The target is a putative tRNA (cytidine(34)-2'-O)-methyltransferase from a Tissierellia bacterium.

Target sequence: MHLVLFEPRIPQNTGNISRSCVLTGAKLHLIEPLGFSLAESHLKRSGLDYWPHLLLEVHPSLNDFLSAYVNESIYLVTSKAEKSFWEEQYPEDVFFLFGREDSGVPMSIHERFIDHRIKIPMPGAMNDRSLNLSNSASIVLYEALRQRIGNRER

Starting binder sequence: DRDEFFELLLAFLEQLAEDDPDAEIDVVRWTIEHWAEAGAFSDEQTEYLLRAIREQAAARRAARRRRQ

Folding the sequences together gives this model.
Amino acid sequence: MHLVLFEPRIPQNTGNISRSCVLTGAKLHLIEPLGFSLAESHLKRSGLDYWPHLLLEVHPSLNDFLSAYVNESIYLVTSKAEKSFWEEQYPEDVFFLFGREDSGVPMSIHERFIDHRIKIPMPGAMNDRSLNLSNSASIVLYEALRQRIGNRER
Amino acid sequence: DRDEFFELLLAFLEQLAEDDPDAEIDVVRWTIEHWAEAGAFSDEQTEYLLRAIREQAAARRAARRRRQ
């Protein structure tokens, strides 16, 4: 399974997500531009214990990523979706796409993935609560892992 | 494998020990309850996970006091 961050802004989020990717066996994809430098050790310091085990690919643009993975099952994770993340069945090679921490993805991306959007439902009617990007990514990765493990038990 | 998922989720709960808002804890609790209803855990595993969330919340409060 794959986790994709569109133009991530906050290195601590990416560092925490890297840890979740290593623990679940997911590959991390970063779509430039980033809000931080990979050449500096900042990202490695955020994920120090897990960084050597990370499967990582960096893409120059969203279009480069989409062209490279045109036939893959890609789900846009967004609060604007109607379907909850646990209502969908994911293939083993699933991609979860997350937008920028502050502004999400362009509207054209919402339109492109209109049939493959999922959300993390919030308890109660608390519409102004927001989830941290790294916790959101971990939750969907663990759901995909849960489905994979459940399928093997059959 | 079901035990494998249970152990990985315990590791995730330790990740939440960093200064996350209470709303994040509520979402995680609700998600664990959903997974339990879907049969991901035994009754014993479910009770352990829910207790671990409560203990993590208490440990996070204690850790914040020590850092202040």
């Amino acid at each position: 399974m794959h986790l994709v961050l569109f133009e991530p802004r906050i290195p601590q989020n990416t560092g925490n997500i890297s840890r979740s990717c290593v623990l679940t066996g997911a590959k991390l994809h970063l779509i430039e531009p980033l809000g931080f430098s990979l050449a500096e050790s900042h990202l490695k310091r955020s994920g120090l214990d897990y960084w050597p085990h990370l499967l990582l690919e960096v893409h120059p643009s969203l279009n480069d990523f989409l062209s490279a993975y045109v036939n893959e099952s890609i789900y846009l994770v967004t609060s604007k979706a109607e379907k909850s993340f646990w209502e969908e069945q994911y293939p083993e090679d699933v991609f979860f796409l997350f937008g920028r921490e502050d502004s999400g993805v362009p509207m054209s991306i919402h339109e492109r993935f209109i049939d493959h959007r999922i959300k993390i439902p919030m308890p109660g009617a608390m519409n102004d609560r927001s989830l941290n990007l790294s916790n959101s990514a971990s939750i969907v990765l663990y759901e995909a892992l849960r489905q994979r493990i459940g399928n093997r038990e059959r | 494998d079901r035990d494998e998922f249970f152990e990985l989720l315990l590791a995730f709960l330790e990740q939440l020990a960093e200064d996350d808002p209470d709303a994040e804890i509520d979402v995680v609790r609700w998600t664990i309850e959903h997974w339990a209803e879907a049969g991901a855990f035994s009754d014993e595993q479910t009770e352990y996970l829910l207790r671990a969330i409560r203990e993590q919340a208490a440990a996070r409060r204690a850790a914040r006091r020590r850092r202040q």

Every structure and binding effect described here is a model's prediction, not an experimental measurement.

The first step combines the binder edits F5Y, F12N and A40L, and the model finds the result far less likely to bind. In the starting design, F5 rests against target Y142 and R146, F12 against target S138, I139 and Y142, and A40 against target R146. The variant cannot be placed reliably. Trading F12's greasy ring for a small amide is a plausible cause, but the edits are not separated.

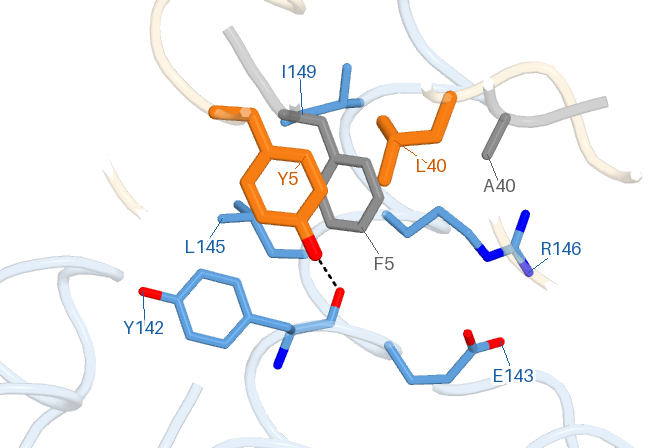
Binder edits F5Y and A40L near target Y142, R146 and I149, with old side chains gray, new ones orange and target residues blue. Here and below, any dashes link polar atoms that lie close in one sampled model; a bond that most other predictions lack is treated as absent in the text.

With D1R, R2N and E24A, the predicted chance of binding hardly moves, so the starting design remains the parent sequence. D1R removes a negative charge near target E153, while position 2 loses its backbone hydrogen bond to that residue. E24A gives up hydrogen bonds to target N132 and N135, and binder L8 gains contact with target Y142. Gains and losses may cancel.

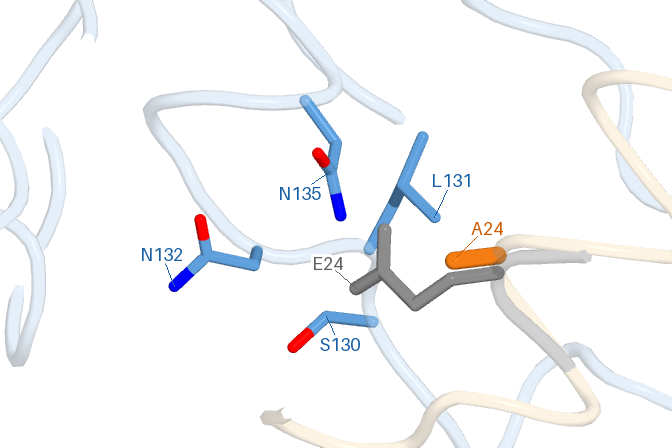
E24A beside target L131, N132 and N135.

E4Q, L16Y and H34F together make binding far less likely, by the model. Of the original residues, only H34 has a firm contact, against target W86. Phenylalanine keeps a ring there but lacks histidine's polar nitrogens. With no dependable pose for the variant, the cause stays open.

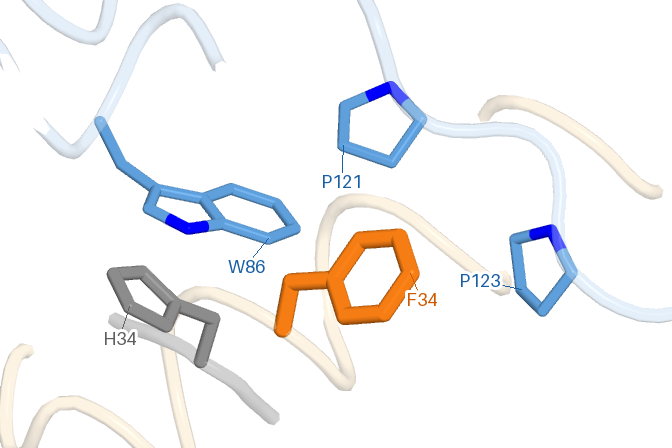
H34F near target W86, P121 and P123.

Next come L8F, F12L and H34M, and the modelled likelihood of binding falls sharply. The binder loses the rings that meet target Y142 and W86, and gains one where L8 only grazed target L23, Y142 and L145. No trustworthy pose emerges, so hydrophobic character alone seems insufficient across these positions.

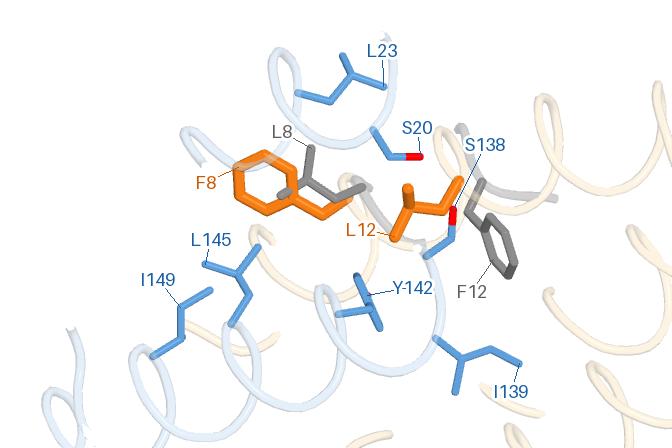
L8F and F12L among target L23, I139, Y142 and L145.

A38R, tried alone, leaves the design about as likely to bind in the model, and is not kept. A38 lightly brushes target R146, and the arginine finds no lasting partner, as might be expected beside another positive charge.

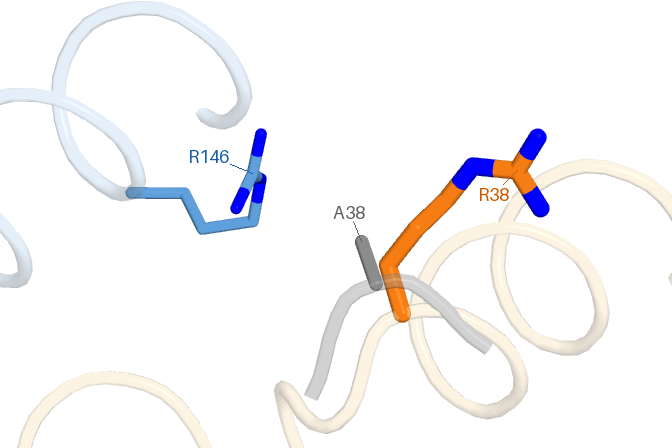
A38R near target R146.

The step with L13V, Q15G and W30L yields a design that the model rates more likely to bind, and it becomes the parent sequence. Position 13 stays off the interface, and G15 loses the glutamine's contact with target R19. W30 lay against target P121, M122 and P123, whereas L30 only skims target W86 and P123. Binder L8 settles against target Y142, but with so much contact lost, the contacts do not readily explain the gain.

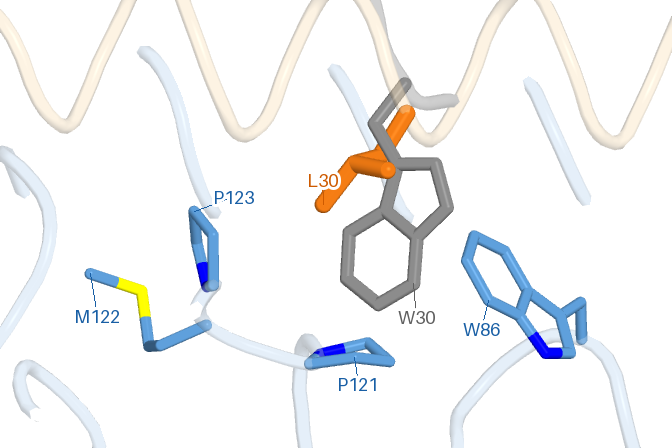
W30L beside target W86, P121, M122 and P123.

After D19E, D20T and T31V, binding is again more likely by the model, and all three edits carry forward. Binder position 19 makes no lasting contact either way, and T20 drops the aspartate's hydrogen bond to target N135. Position 31 shifts from target F85 and W86 to F85 and I139. Valine swaps threonine's hydroxyl for a methyl group, which plausibly suits this nonpolar patch, though the edit is not tested alone.

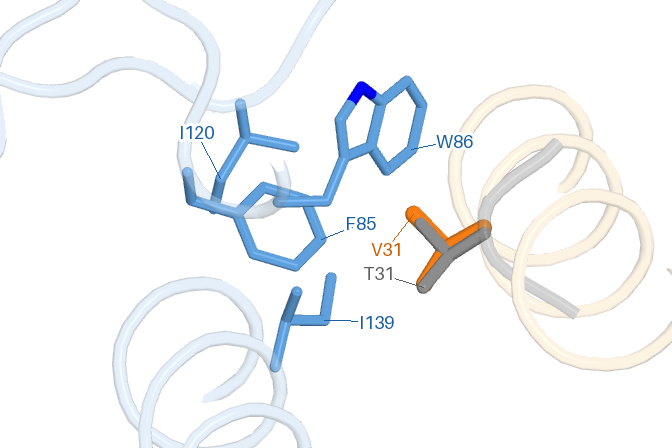
T31V among target F85, W86, I120 and I139.

D1K, D26M and V31M give a design that is predicted to be much less likely to bind. K1 reaches target I149 but brings its positive charge near target R152. M26 leans on target P123, and M31 keeps valine's partners. Meanwhile, binder F12 loses target I139 and binder L30 loses target W86, suggesting that the longer side chain at 31 may crowd its neighbours.

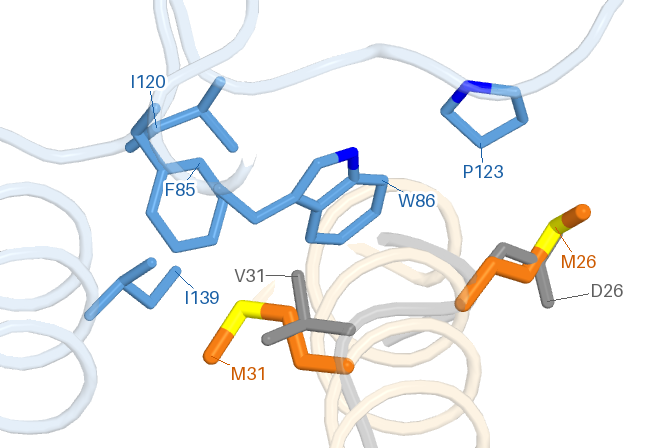
V31M and D26M near target F85, W86, P123 and I139.

The model sees little difference in the likelihood of binding with L9Y, A23Q and A40Q, and the parent sequence stands. Y9 still meets target Y142, and Q40 still meets target R146. Q23 loses alanine's contact with target M126, and binder V31 slips off target I139. The larger side chains find no new partners.

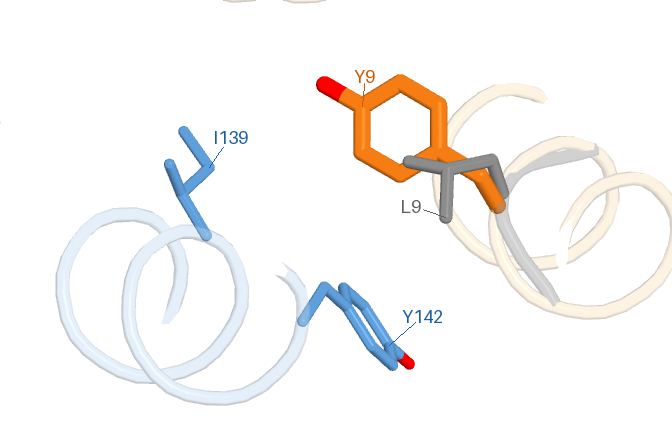
L9Y near target I139 and Y142.

D1S, A11D and A23D make the design more likely to bind, by the model, and join the parent sequence. Like the aspartate before it, S1 only grazes target I149 and E153. D11 forms a salt bridge with target R19, where alanine had no partner, and D23 forms one with target R129 while keeping the contact with target M126. Matching acids to these arginines is the likely benefit, though their shares are unknown.

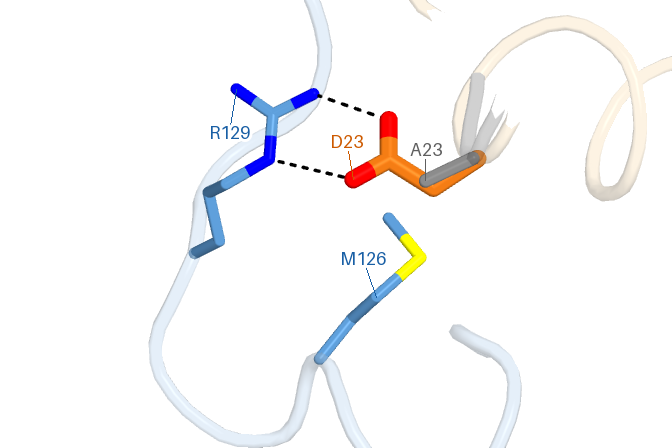
A23D beside target M126 and R129.

A40G on its own raises the modelled likelihood of binding and is kept. Glycine gives up the contact with target R146, and the interface changes elsewhere. Binder S1 gains a backbone hydrogen bond to target E153, and binder E4 lies against target I149 and forms a salt bridge with target R152. Binder L8 and L9 lose contact with target Y142, and L8 also leaves target L23. A more flexible loop may let the binder reseat its first helix.

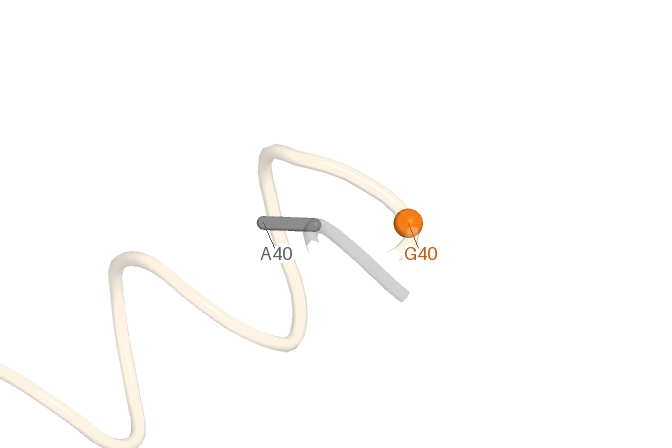
A40G, with the old binder laid onto the new pose and no target residue close enough to draw.

With E14Q, L16Q and E18P, the design is less likely to bind, according to the model. Q14 loses the glutamate's salt bridge to target R19, although binder D11 takes up that role. Q16 adds a hydrogen bond to target N135, and P18 stays clear of the target. The contacts of binder S1 and E4 with target I149, R152 and E153 disappear, which may outweigh the additions.

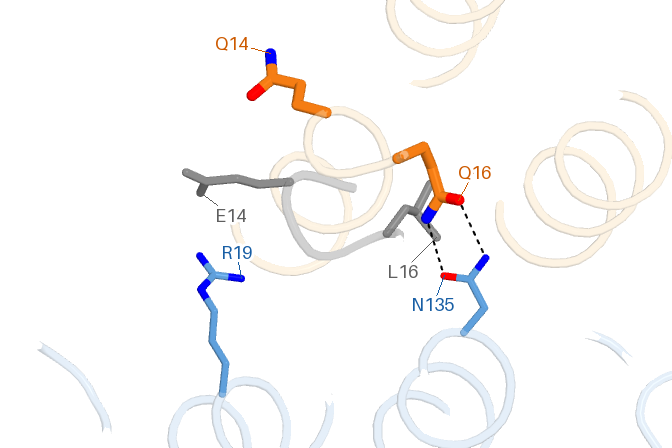
L16Q and E14Q near target R19 and N135.

E7A, L16Q and I53L leave the design far less likely to bind in the prediction. Positions 7 and 53 have no lasting target contact before or after. Q16 again bonds to target N135, and the binder's S1 and E4 contacts again vanish. The contacts do not explain why this drop is larger.

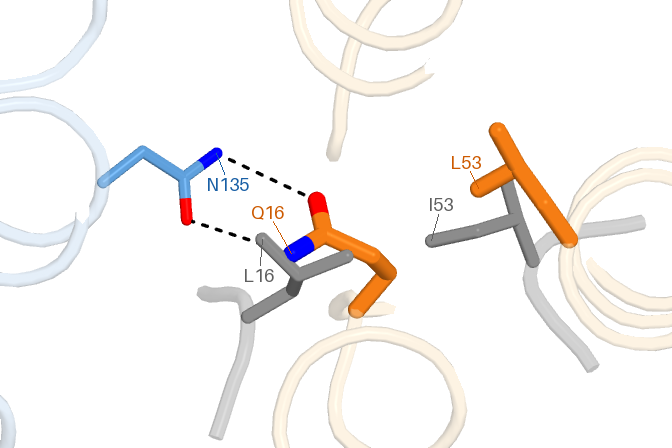
L16Q and I53L, with target N135.

For G15N, L16Q and E24G, the model makes binding much less likely. N15, like glycine, just brushes target R19, and Q16 only skims target N135 and S138. G24 loses glutamate's contact with target L131 and its hydrogen bond to the target N132 backbone, and the binder's S1 and E4 contacts also go. Since alanine at 24 was tolerated in an earlier combination, glycine's tendency to loosen a helix may matter more than the missing glutamate.

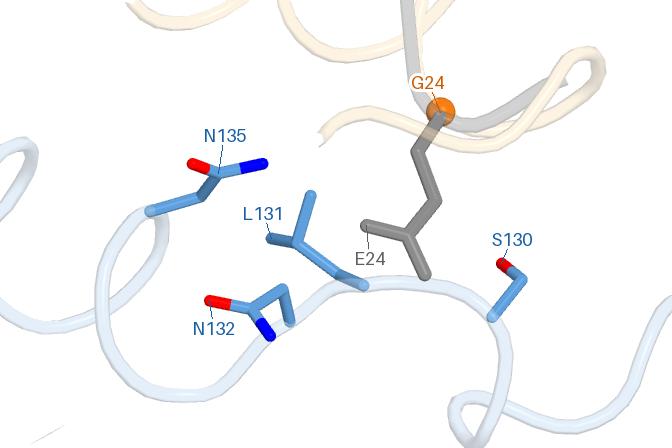
E24G beside target L131, N132 and N135.

F5S, D23K and H34L bring a steep fall in the predicted chance of binding. Serine removes the ring lying across target Y142, R146 and I149. Lysine puts a positive charge where D23 paired with target R129, and leucine replaces the histidine against target W86. Any of these could contribute, and the model cannot settle on a pose.

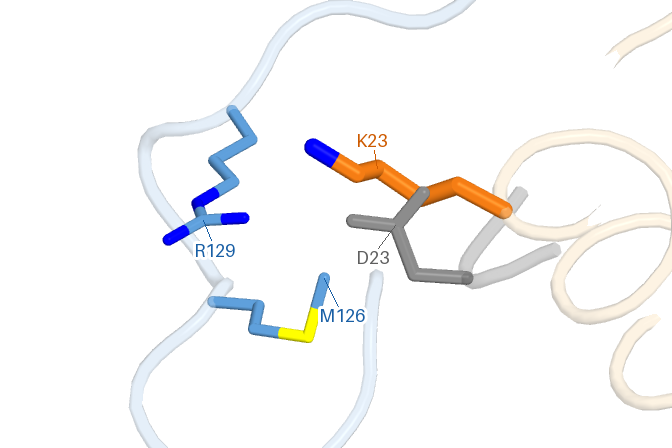
D23K near target M126 and R129.

E4G, L8I and L16Y produce a design that is less likely to bind, by the model. G4 loses the contact with target I149 and the salt bridge to target R152. Position 8 moves from target L145 to Y142, and Y16 touches target N135 as faintly as leucine did. New salt bridges, from binder R2 to target E153 and binder D11 to target R19, apparently do not compensate.

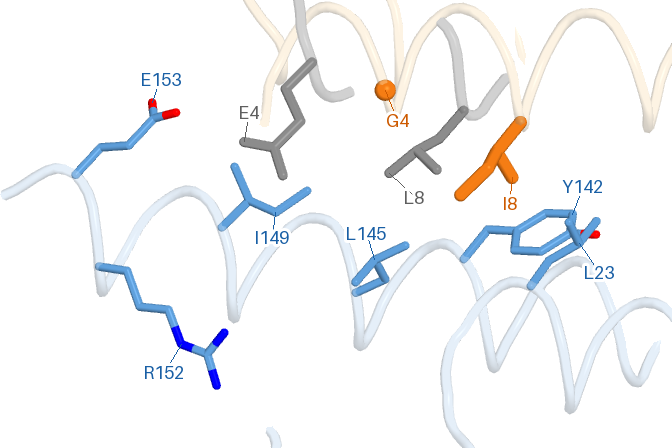
L8I and E4G near target Y142, L145, I149 and R152.

Given F5V, T20I and D23I, the model judges binding far less likely. V5 keeps target R146 and I149 but no longer reaches target Y142. T20 has a hydrogen bond to target N135 in the current parent sequence, and isoleucine cannot supply it. I23 loses the salt bridge to target R129, and binder E14 loses its bridge to target R19. Nonpolar side chains at 20 and 23 seem poorly matched to these polar partners.

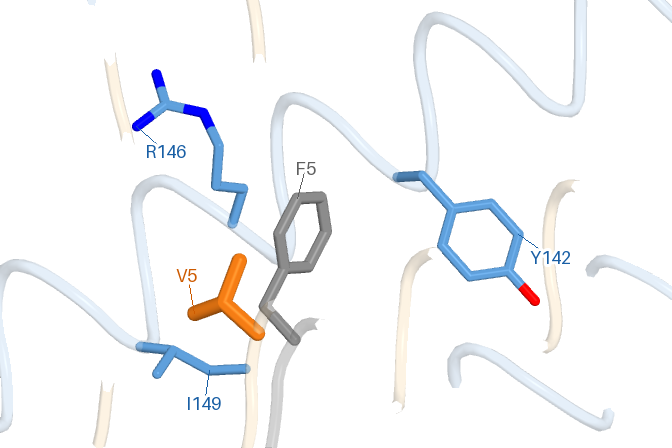
F5V beside target Y142, R146 and I149.

The best design is the parent sequence reached with A40G, which also carries D1S, A11D, L13V, Q15G, D19E, D20T, A23D, W30L and T31V. By the model, it is far more likely to bind than the starting design, and its interface is predicted with confidence.

Final binder sequence: SRDEFFELLLDFVEGLAEETPDDEIDVVRLVIEHWAEAGGFSDEQTEYLLRAIREQAAARRAARRRRQ

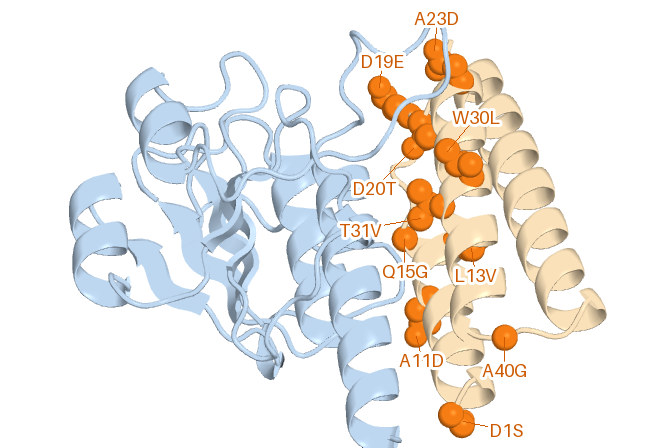
The final complex, with the target pale blue, the binder pale orange and side chains that differ from the start as orange spheres.

For this target, the predictions favor a largely nonpolar centre. Binder F5 and F12 flank target Y142, and W35 lies against target I139 and Y142 while hydrogen bonding to target E143. Compact V27 and V31 meet target M122, P123 and L131, and target F85 and I139, respectively, while L30 and H34 rest on target W86.

Around that centre, the predictions favor acids facing the target's arginines: binder E4 for R152, D11 and E14 for R19, and D23 for R129. They also favor polar T20 beside target N135 and glycine at binder position 40, the only improvement traced to a single edit.

They disfavor replacing binder F5, F12, L16 or H34, putting methionine at 31 or glycine at 24, and removing the acids at 4, 14 or 23. Those warnings all come from combined edits, so none is established for one position alone.